Engineer: The target is a Helicobacter DUF4406 domain-containing protein.

Target sequence: MMIFVSSPYAAVLSSIKDEAEALSTITSLALDGCKAVVDMGYIPLSPVLAFEGVYNERTQRDCAIGASLEMLKKCDAIYIVRSPYNEYSQGMILEKELATRLNMLIYEGVRNGNTRL

Starting nanobody, numbered sequentially along the chain: QVQLVESGGGSVQAGGSLRLSCVASGDIFRLKIMGWFRQAPGKEREGVAALITGFGLTYYADSVKGRFTVSLDNAKNTVYLQMNSLKPEDTALYYCAARGSYTTDPLNPSLYSYWGQGTQVTVSA

Predicted structure:
């Protein structure tokens, strides 16, 4: 079972003033989601980690969002990393809406605290 | 540049149906969201229905849910609005609109960059 890891990117960049701290937070949340999926016994797929250095978030954000939605369509389920940034993350909101439309299993949590929705 | 041309408006009695069409042309590959908006005399333009291209995500105003259906024919670059169980309150000038960026507020007319000329829908009691 391959599980799409949904975690924030642009919302963290806009919320944390220090860019190095923001990028570290972004990577840490994505890694936590991937490790939680591995702990469940499944295969993680994170667009945040997969696209690192690939899309310019200032000029290619829509390309990154579209590519993430295409990746989600290839997965069996979605794992939503719980964070304070979720409400402001356009990509995560659209990913959850598409997962719902596709009748995908939706997991939400932090590492070691997962909840099936 | 993107051009949007609506058609299919007209007059119908309450309970009737109409199908609006909007043909998109020009630099259409960058469009992410297409939507239908309406404006009655003396009222502000309001969102009716929208879709995110390529993913089957659709959005509807509460006043039209279950009666209206938005769809896209990619081969014809045409977005449709199927309007069933029409009410006099649906009387308005209907606009097609498009946006080149994703949003989670797709029924907000202020977020749209490209607009058609409008097609009149009149529903008689």
């Amino acid at each position: 079972m391959m599980i799409f890891v949904s975690s924030p990117y642009a919302a963290v960049l806009s919320s944390i003033k220090d860019e190095a701290e923001a990028l570290s937070t972004i990577t840490s949340l994505a890694l936590d989601g991937c490790k939680a999926v591995v702990d469940m016994g499944y295969i993680p797929l994170s667009p945040v980690l997969a696209f690192e250095g690939v899309y310019n978030e200032r000029t290619q954000r829509d390309c990154a969002i579209g590519a993430s939605l295409e990746m989600l369509k290839k997965c069996d389920a979605i794992y939503i990393v719980r964070s304070p940034y979720n409400e402001y993350s356009q990509g995560m909101i659209l990913e959850k809406e598409l997962a719902t439309r596709l009748n995908m299993l939706i997991y939400e949590g932090v590492r070691n605290g997962n909840t099936r929705l | 540049q993107v051009q949007l041309v609506e058609s299919g408006g007209g007059s119908v009695q309450a309970g009737g149906s109409l199908r609006l069409s909007c043909v998109a042309s020009g630099d259409i590959f960058r469009l992410k969201i297409m939507g239908w908006f309406r404006q009655a005399p003396g009222k502000e333009r309001e969102g009716v229905a929208a879709l995110i291209t390529g993913f089957g995500l659709t959005y509807y105003a509460d006043s039209v849910k279950g009666r209206f259906t938005v769809s896209l024919d990619n081969a014809k670059n045409t977005v449709y609005l199927q309007m069933n169980s029409l009410k006099p309150e649906d009387t308005a000038l209907y606009y097609c609109a498009a946006r080149g960026s994703y949003t989670t507020d797709p029924l907000n007319p202020s977020l749209y960059s490209y607009w058609g000329q409008g097609t009149q829908v009149t529903v008689s009691a």

Analyst: All structures and binding outcomes here are computed, not measured.

Engineer: Will F55N/T103I let the binder engage the target more strongly?

Analyst: No, far less strongly, by prediction. The binder's F55, in CDR2, rests against target G66, L69, E70, K73 and L98, while T103 in CDR3 only grazes target Q90 and L94. The mutant has no reliable pose, plausibly because small, polar asparagine cannot replace the ring.

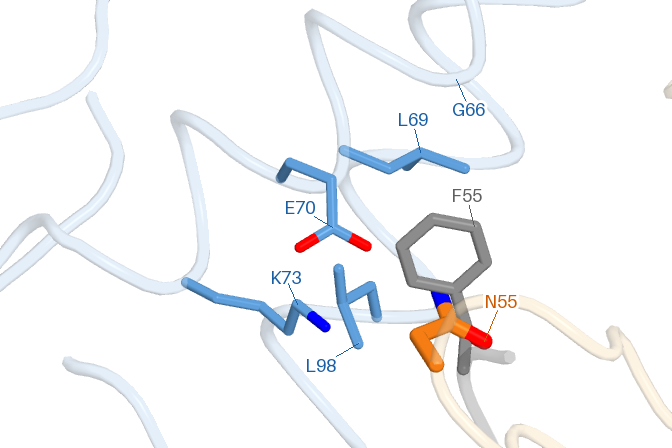
F55N beside target L69, E70, K73 and L98, with the old side chain gray, the new one orange and target residues blue. In every panel, a dashed line is a polar contact in that particular model; the discussion ignores those that don't recur across predictions.

Engineer: Say whether G54L/L57D/S101Q raises binding over the starting design.

Analyst: It doesn't; predicted binding falls sharply, with no dependable pose. Originally, binder G54 skims target K73, binder L57 lies against target E97, L98 and R101, and binder S101 hydrogen-bonds to target D62. Aspartate may be repelled by E97, though the added bulk at 54 or 101 could also hurt.

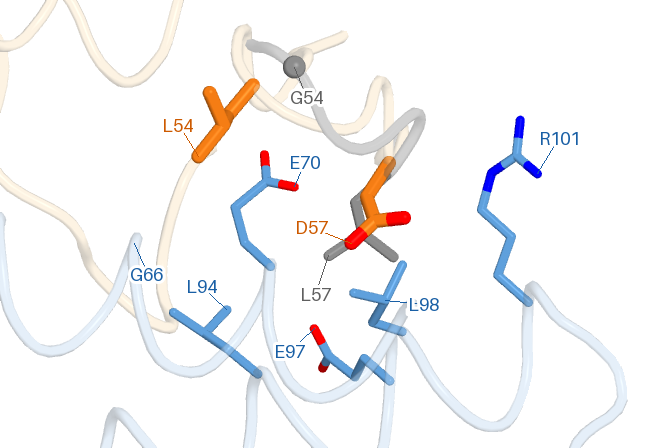
G54L/L57D overlaid on the earlier pose, near target E70, E97, L98 and R101.

Engineer: With F29S/L57M, does the binder become less sticky?

Analyst: No, it is predicted to become stickier, making this the best design so far. In CDR2, M57 keeps leucine's contacts with target E97, L98 and R101, and the backbone hydrogen bond to R101 shifts from binder G56 to T58. Position 29 in CDR1 makes no lasting contact either way. Flexible methionine may fit better, but its effect isn't isolated.

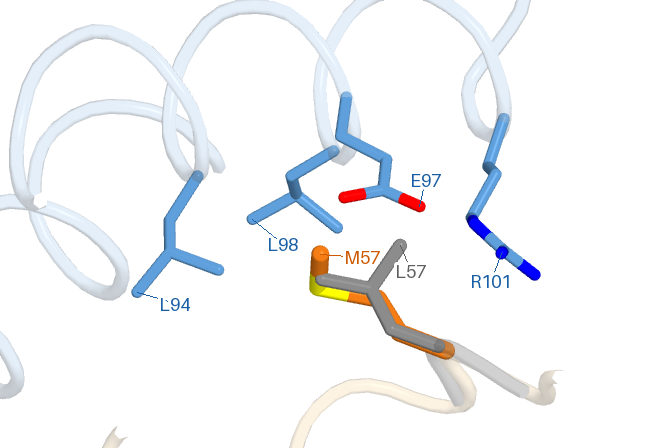
L57M with target L94, E97, L98 and R101.

Engineer: Should adding G100S/D105E be avoided?

Analyst: Not necessarily; it's computed to be neutral, and isn't kept. In CDR3, position 100 brushes target D62 before and after, while 105 never steadily engages the target.

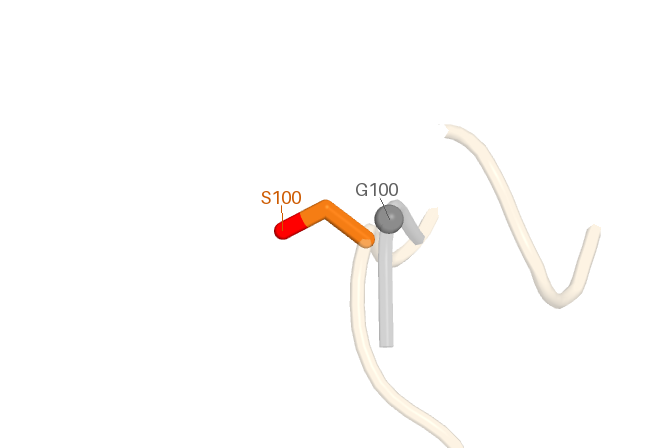
G100S, with no target residue close enough to draw.

Engineer: How would S101R/T104W change the interaction?

Analyst: It is expected to weaken it greatly, leaving no trustworthy pose. Binder S101 hydrogen-bonds to target D62, and binder T104 nestles against target Q90, I93 and L94. Both replacements are much larger, so crowding may outweigh any attraction between arginine and D62.

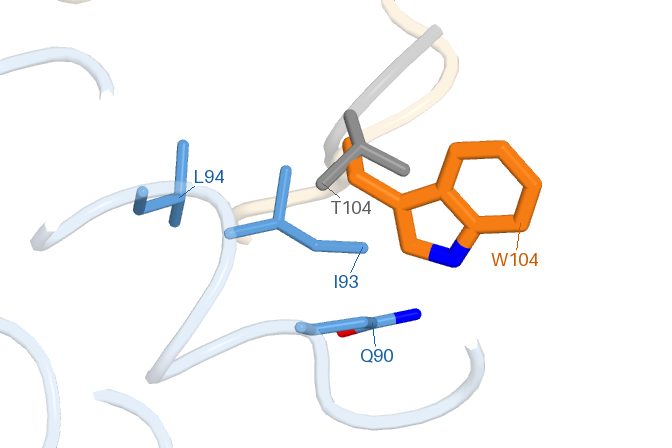
T104W with target Q90, I93 and L94.

Engineer: Report the expected outcome of I52V/F55N against the best design so far.

Analyst: Likely severely impaired, with no convincing placement in the prediction. Binder I52 only grazes target L94, whereas F55 covers the patch around target L69 and L98. This second setback involving F55N suggests the ring matters, although neither mutant changes it alone.

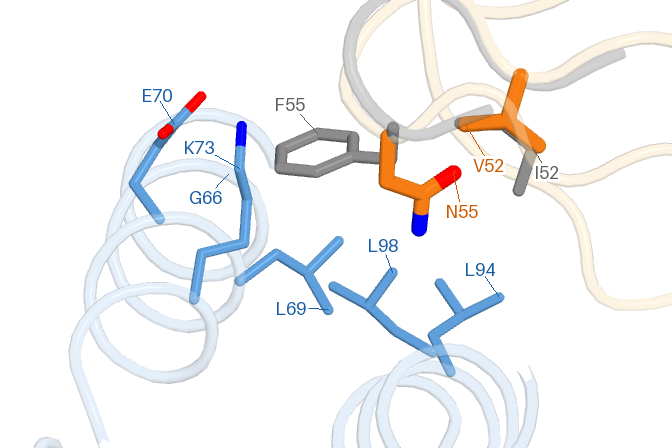
I52V/F55N overlaid on the earlier pose, near target L69, K73, L94 and L98.

Engineer: Will T58D/T104V let the binder engage more strongly?

Analyst: Yes, more strongly in the predictions, and both swaps carry forward. In CDR2, D58 keeps the backbone hydrogen bond to target R101 and adds a salt bridge with it. Binder V104 meets target Q90, I93 and L94 as threonine does, but trading a hydroxyl for a methyl probably suits that largely greasy patch. Either or both could explain the gain.

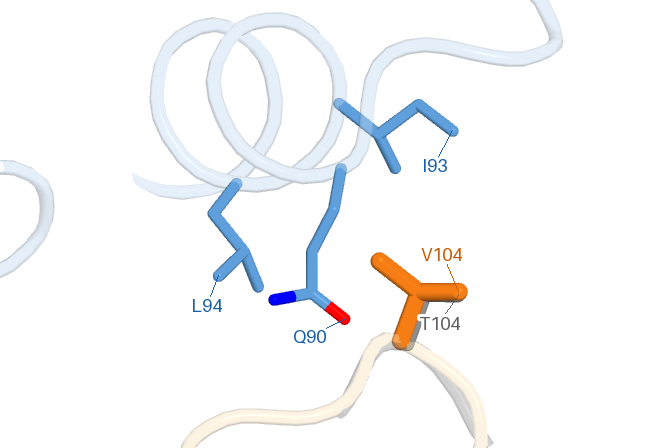
T104V with target Q90, I93 and L94.

Engineer: Say whether G56Y/Y102H raises binding.

Analyst: It doesn't; modelled binding drops steeply, and the pose becomes uncertain. Binder Y102, in CDR3, lies against target D62, I65, G66 and L94, with a backbone hydrogen bond to D62. Smaller, more polar histidine may cover that surface poorly. Binder G56 only skims target R101, but replacing glycine could strain CDR2.

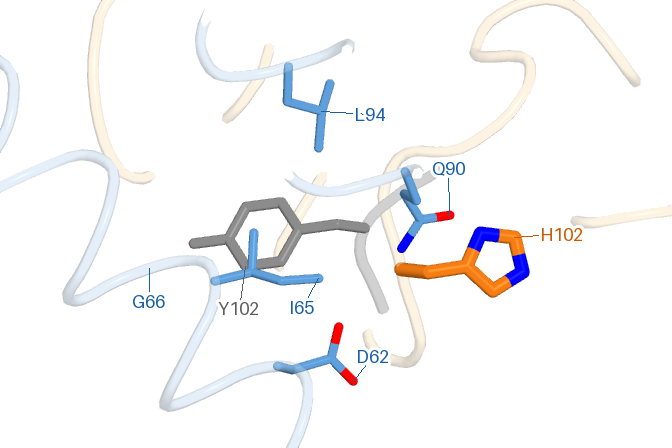
Y102H overlaid on the earlier pose, near target D62, I65, G66 and L94.

Engineer: With S101D/Y102S, does the binder become less sticky?

Analyst: Yes, much less sticky by prediction, without a reliable pose. Serine at binder 102 removes the ring covering target I65 and G66. Binder S101, by now only brushing target D62, becomes an acid that D62 would probably repel.

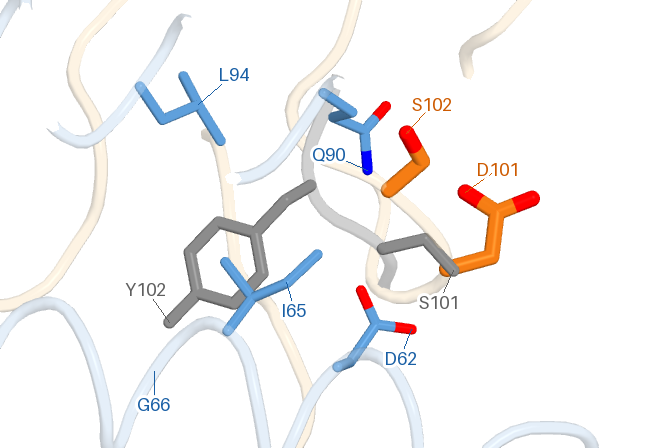
S101D/Y102S overlaid on the earlier pose, near target D62, I65 and G66.

Engineer: Should D58T/Y102F be avoided?

Analyst: Yes, predicted binding drops. Binder F102 retains tyrosine's contacts, including the backbone bond to target D62. Binder T58 keeps its backbone bond to target R101 but loses the salt bridge. That loss is the likelier cause, though tyrosine's hydroxyl may also contribute.

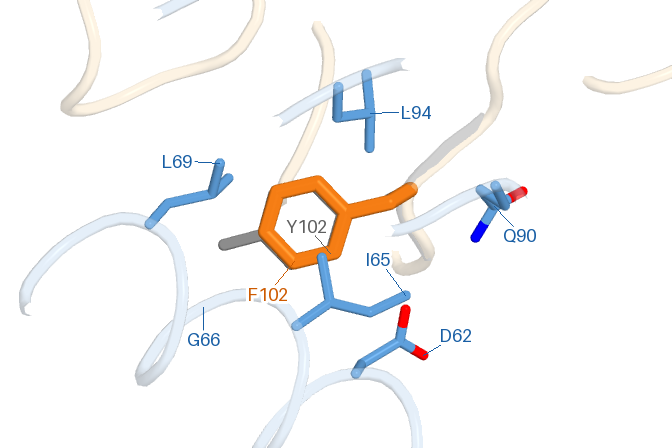
Y102F with target D62, I65, G66 and L94.

Engineer: How would D58Q/V104H change the interaction?

Analyst: It is predicted to weaken it. Neutral Q58 on the binder also keeps the backbone bond while forfeiting the salt bridge to target R101. Binder H104 still meets target Q90 and I93 but loses L94. Both charge pairing and hydrophobic fit may suffer.

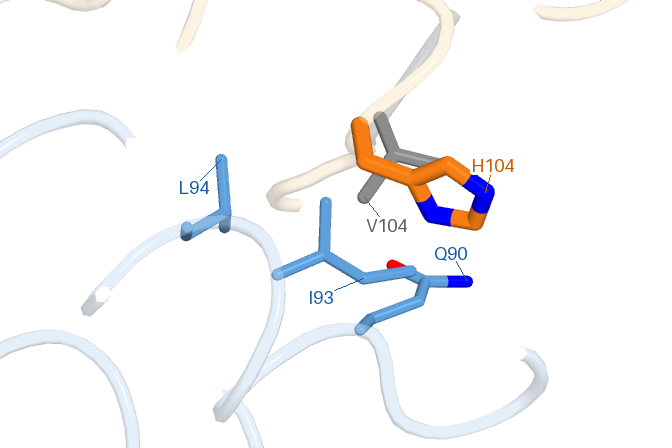
V104H with target Q90, I93 and L94.

Engineer: Report the expected outcome of T53I/R99M/S101T against the best design so far.

Analyst: Predicted binding improves, and all three are kept. Binder T101 sits against target D62, which serine only grazes. New backbone hydrogen bonds join binder Y102 to target R61 and binder V104 to target Q90, while F55 loses contact with target G66, and Y102 with target L94. Threonine's branch may settle CDR3 differently. Binder positions 53 and 99 make no lasting contact before or after, but could help shape the loops.

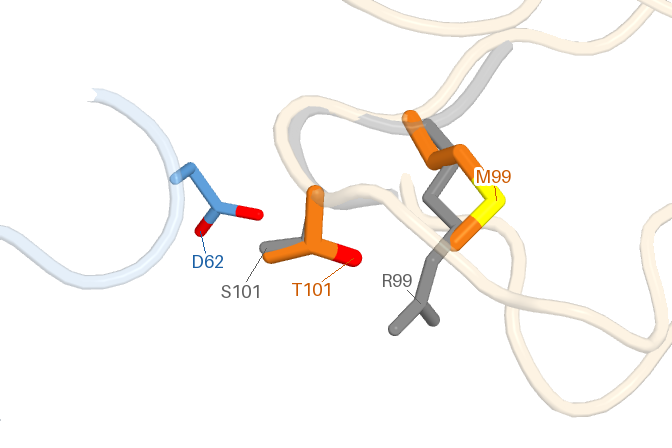
S101T/R99M with target D62.

Engineer: Will T101R/Y102R let the binder engage more strongly?

Analyst: No, far less strongly in the predictions, with no dependable pose. Binder T101 rests on target D62, while binder Y102 covers target D62, I65 and G66 and makes backbone bonds to R61 and D62. Two long, positive side chains may crowd this site or be repelled by target R61, and the aromatic ring is lost too.

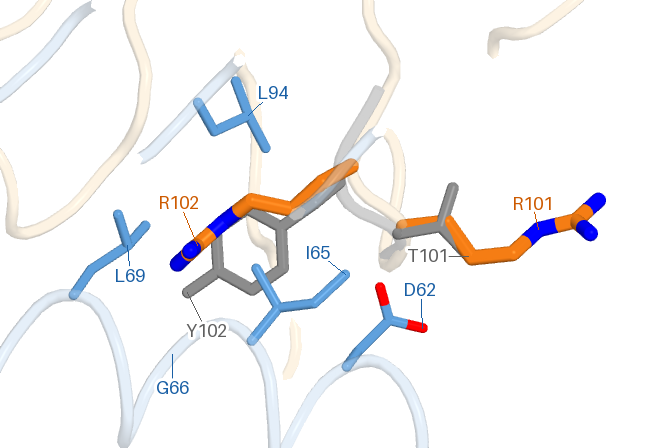
T101R/Y102R overlaid on the earlier pose, near target D62, I65 and G66.

Engineer: Say whether K32H/G54A raises binding.

Analyst: It doesn't; computed binding is flat, so neither swap is kept. Binder position 32, in CDR1, still skims target D62, and 54 still skims target K73. Binder F55 regains target G66, and binder T103 gains a hydrogen bond to target Q90, yet these extra contacts bring no clear benefit.

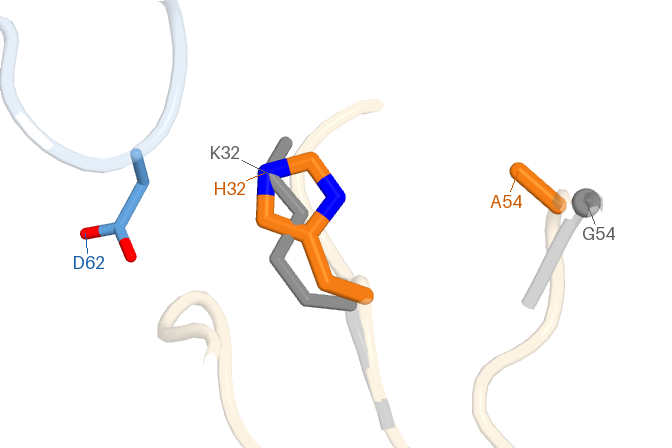
K32H/G54A with target D62.

Engineer: With Y59E/V104N, does the binder become less sticky?

Analyst: Yes, it is predicted to be far less sticky, and its placement becomes uncertain. Binder Y59, in CDR2, leans on target E97, which would probably repel glutamate. Binder V104 meets target Q90, I93 and L94, with a backbone bond to Q90, and polar asparagine may suit that patch poorly.

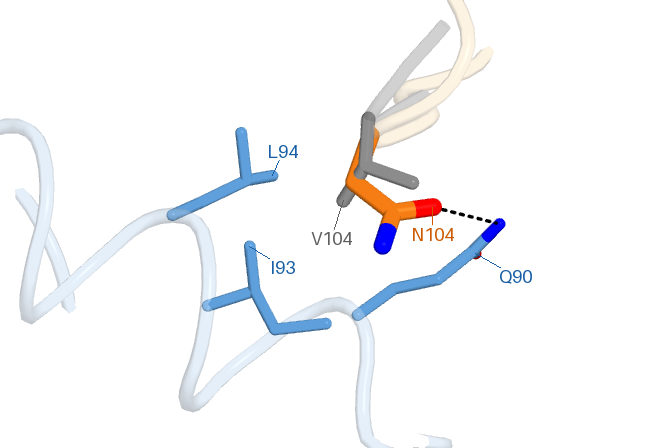
V104N with target Q90, I93 and L94.

Engineer: Which design is best overall?

Analyst: The one carrying F29S/T53I/L57M/T58D/R99M/S101T/T104V, which is predicted to bind far better than the start.

Final sequence: QVQLVESGGGSVQAGGSLRLSCVASGDISRLKIMGWFRQAPGKEREGVAALIIGFGMDYYADSVKGRFTVSLDNAKNTVYLQMNSLKPEDTALYYCAAMGTYTVDPLNPSLYSYWGQGTQVTVSA

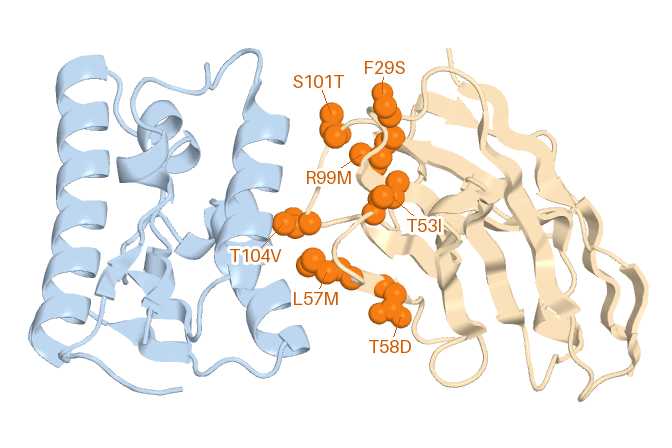
The final complex, with the target pale blue, the binder pale orange and side chains that differ from the start as orange spheres.

Engineer: What does this target want from a binder?

Analyst: The predictions favor CDR2 and CDR3 lying against its helices, though every mutant combines swaps, so individual preferences are inferred. In CDR2, they favor aromatic F55 over target L69 and L98, hydrophobic M57 beside target L94 and L98, acidic D58 paired with target R101, and Y59 against target E97. In CDR3, they favor compact T101 at target D62, aromatic Y102 over target I65 and G66, and small, nonpolar V104 against target I93 and L94, supported by backbone bonds to target R61, D62 and Q90. On the binder, they disfavor polar replacements for the rings at 55 and 102, acids at 57, 59 or 101, bulky side chains at 101 or 104, and losing the charge at 58.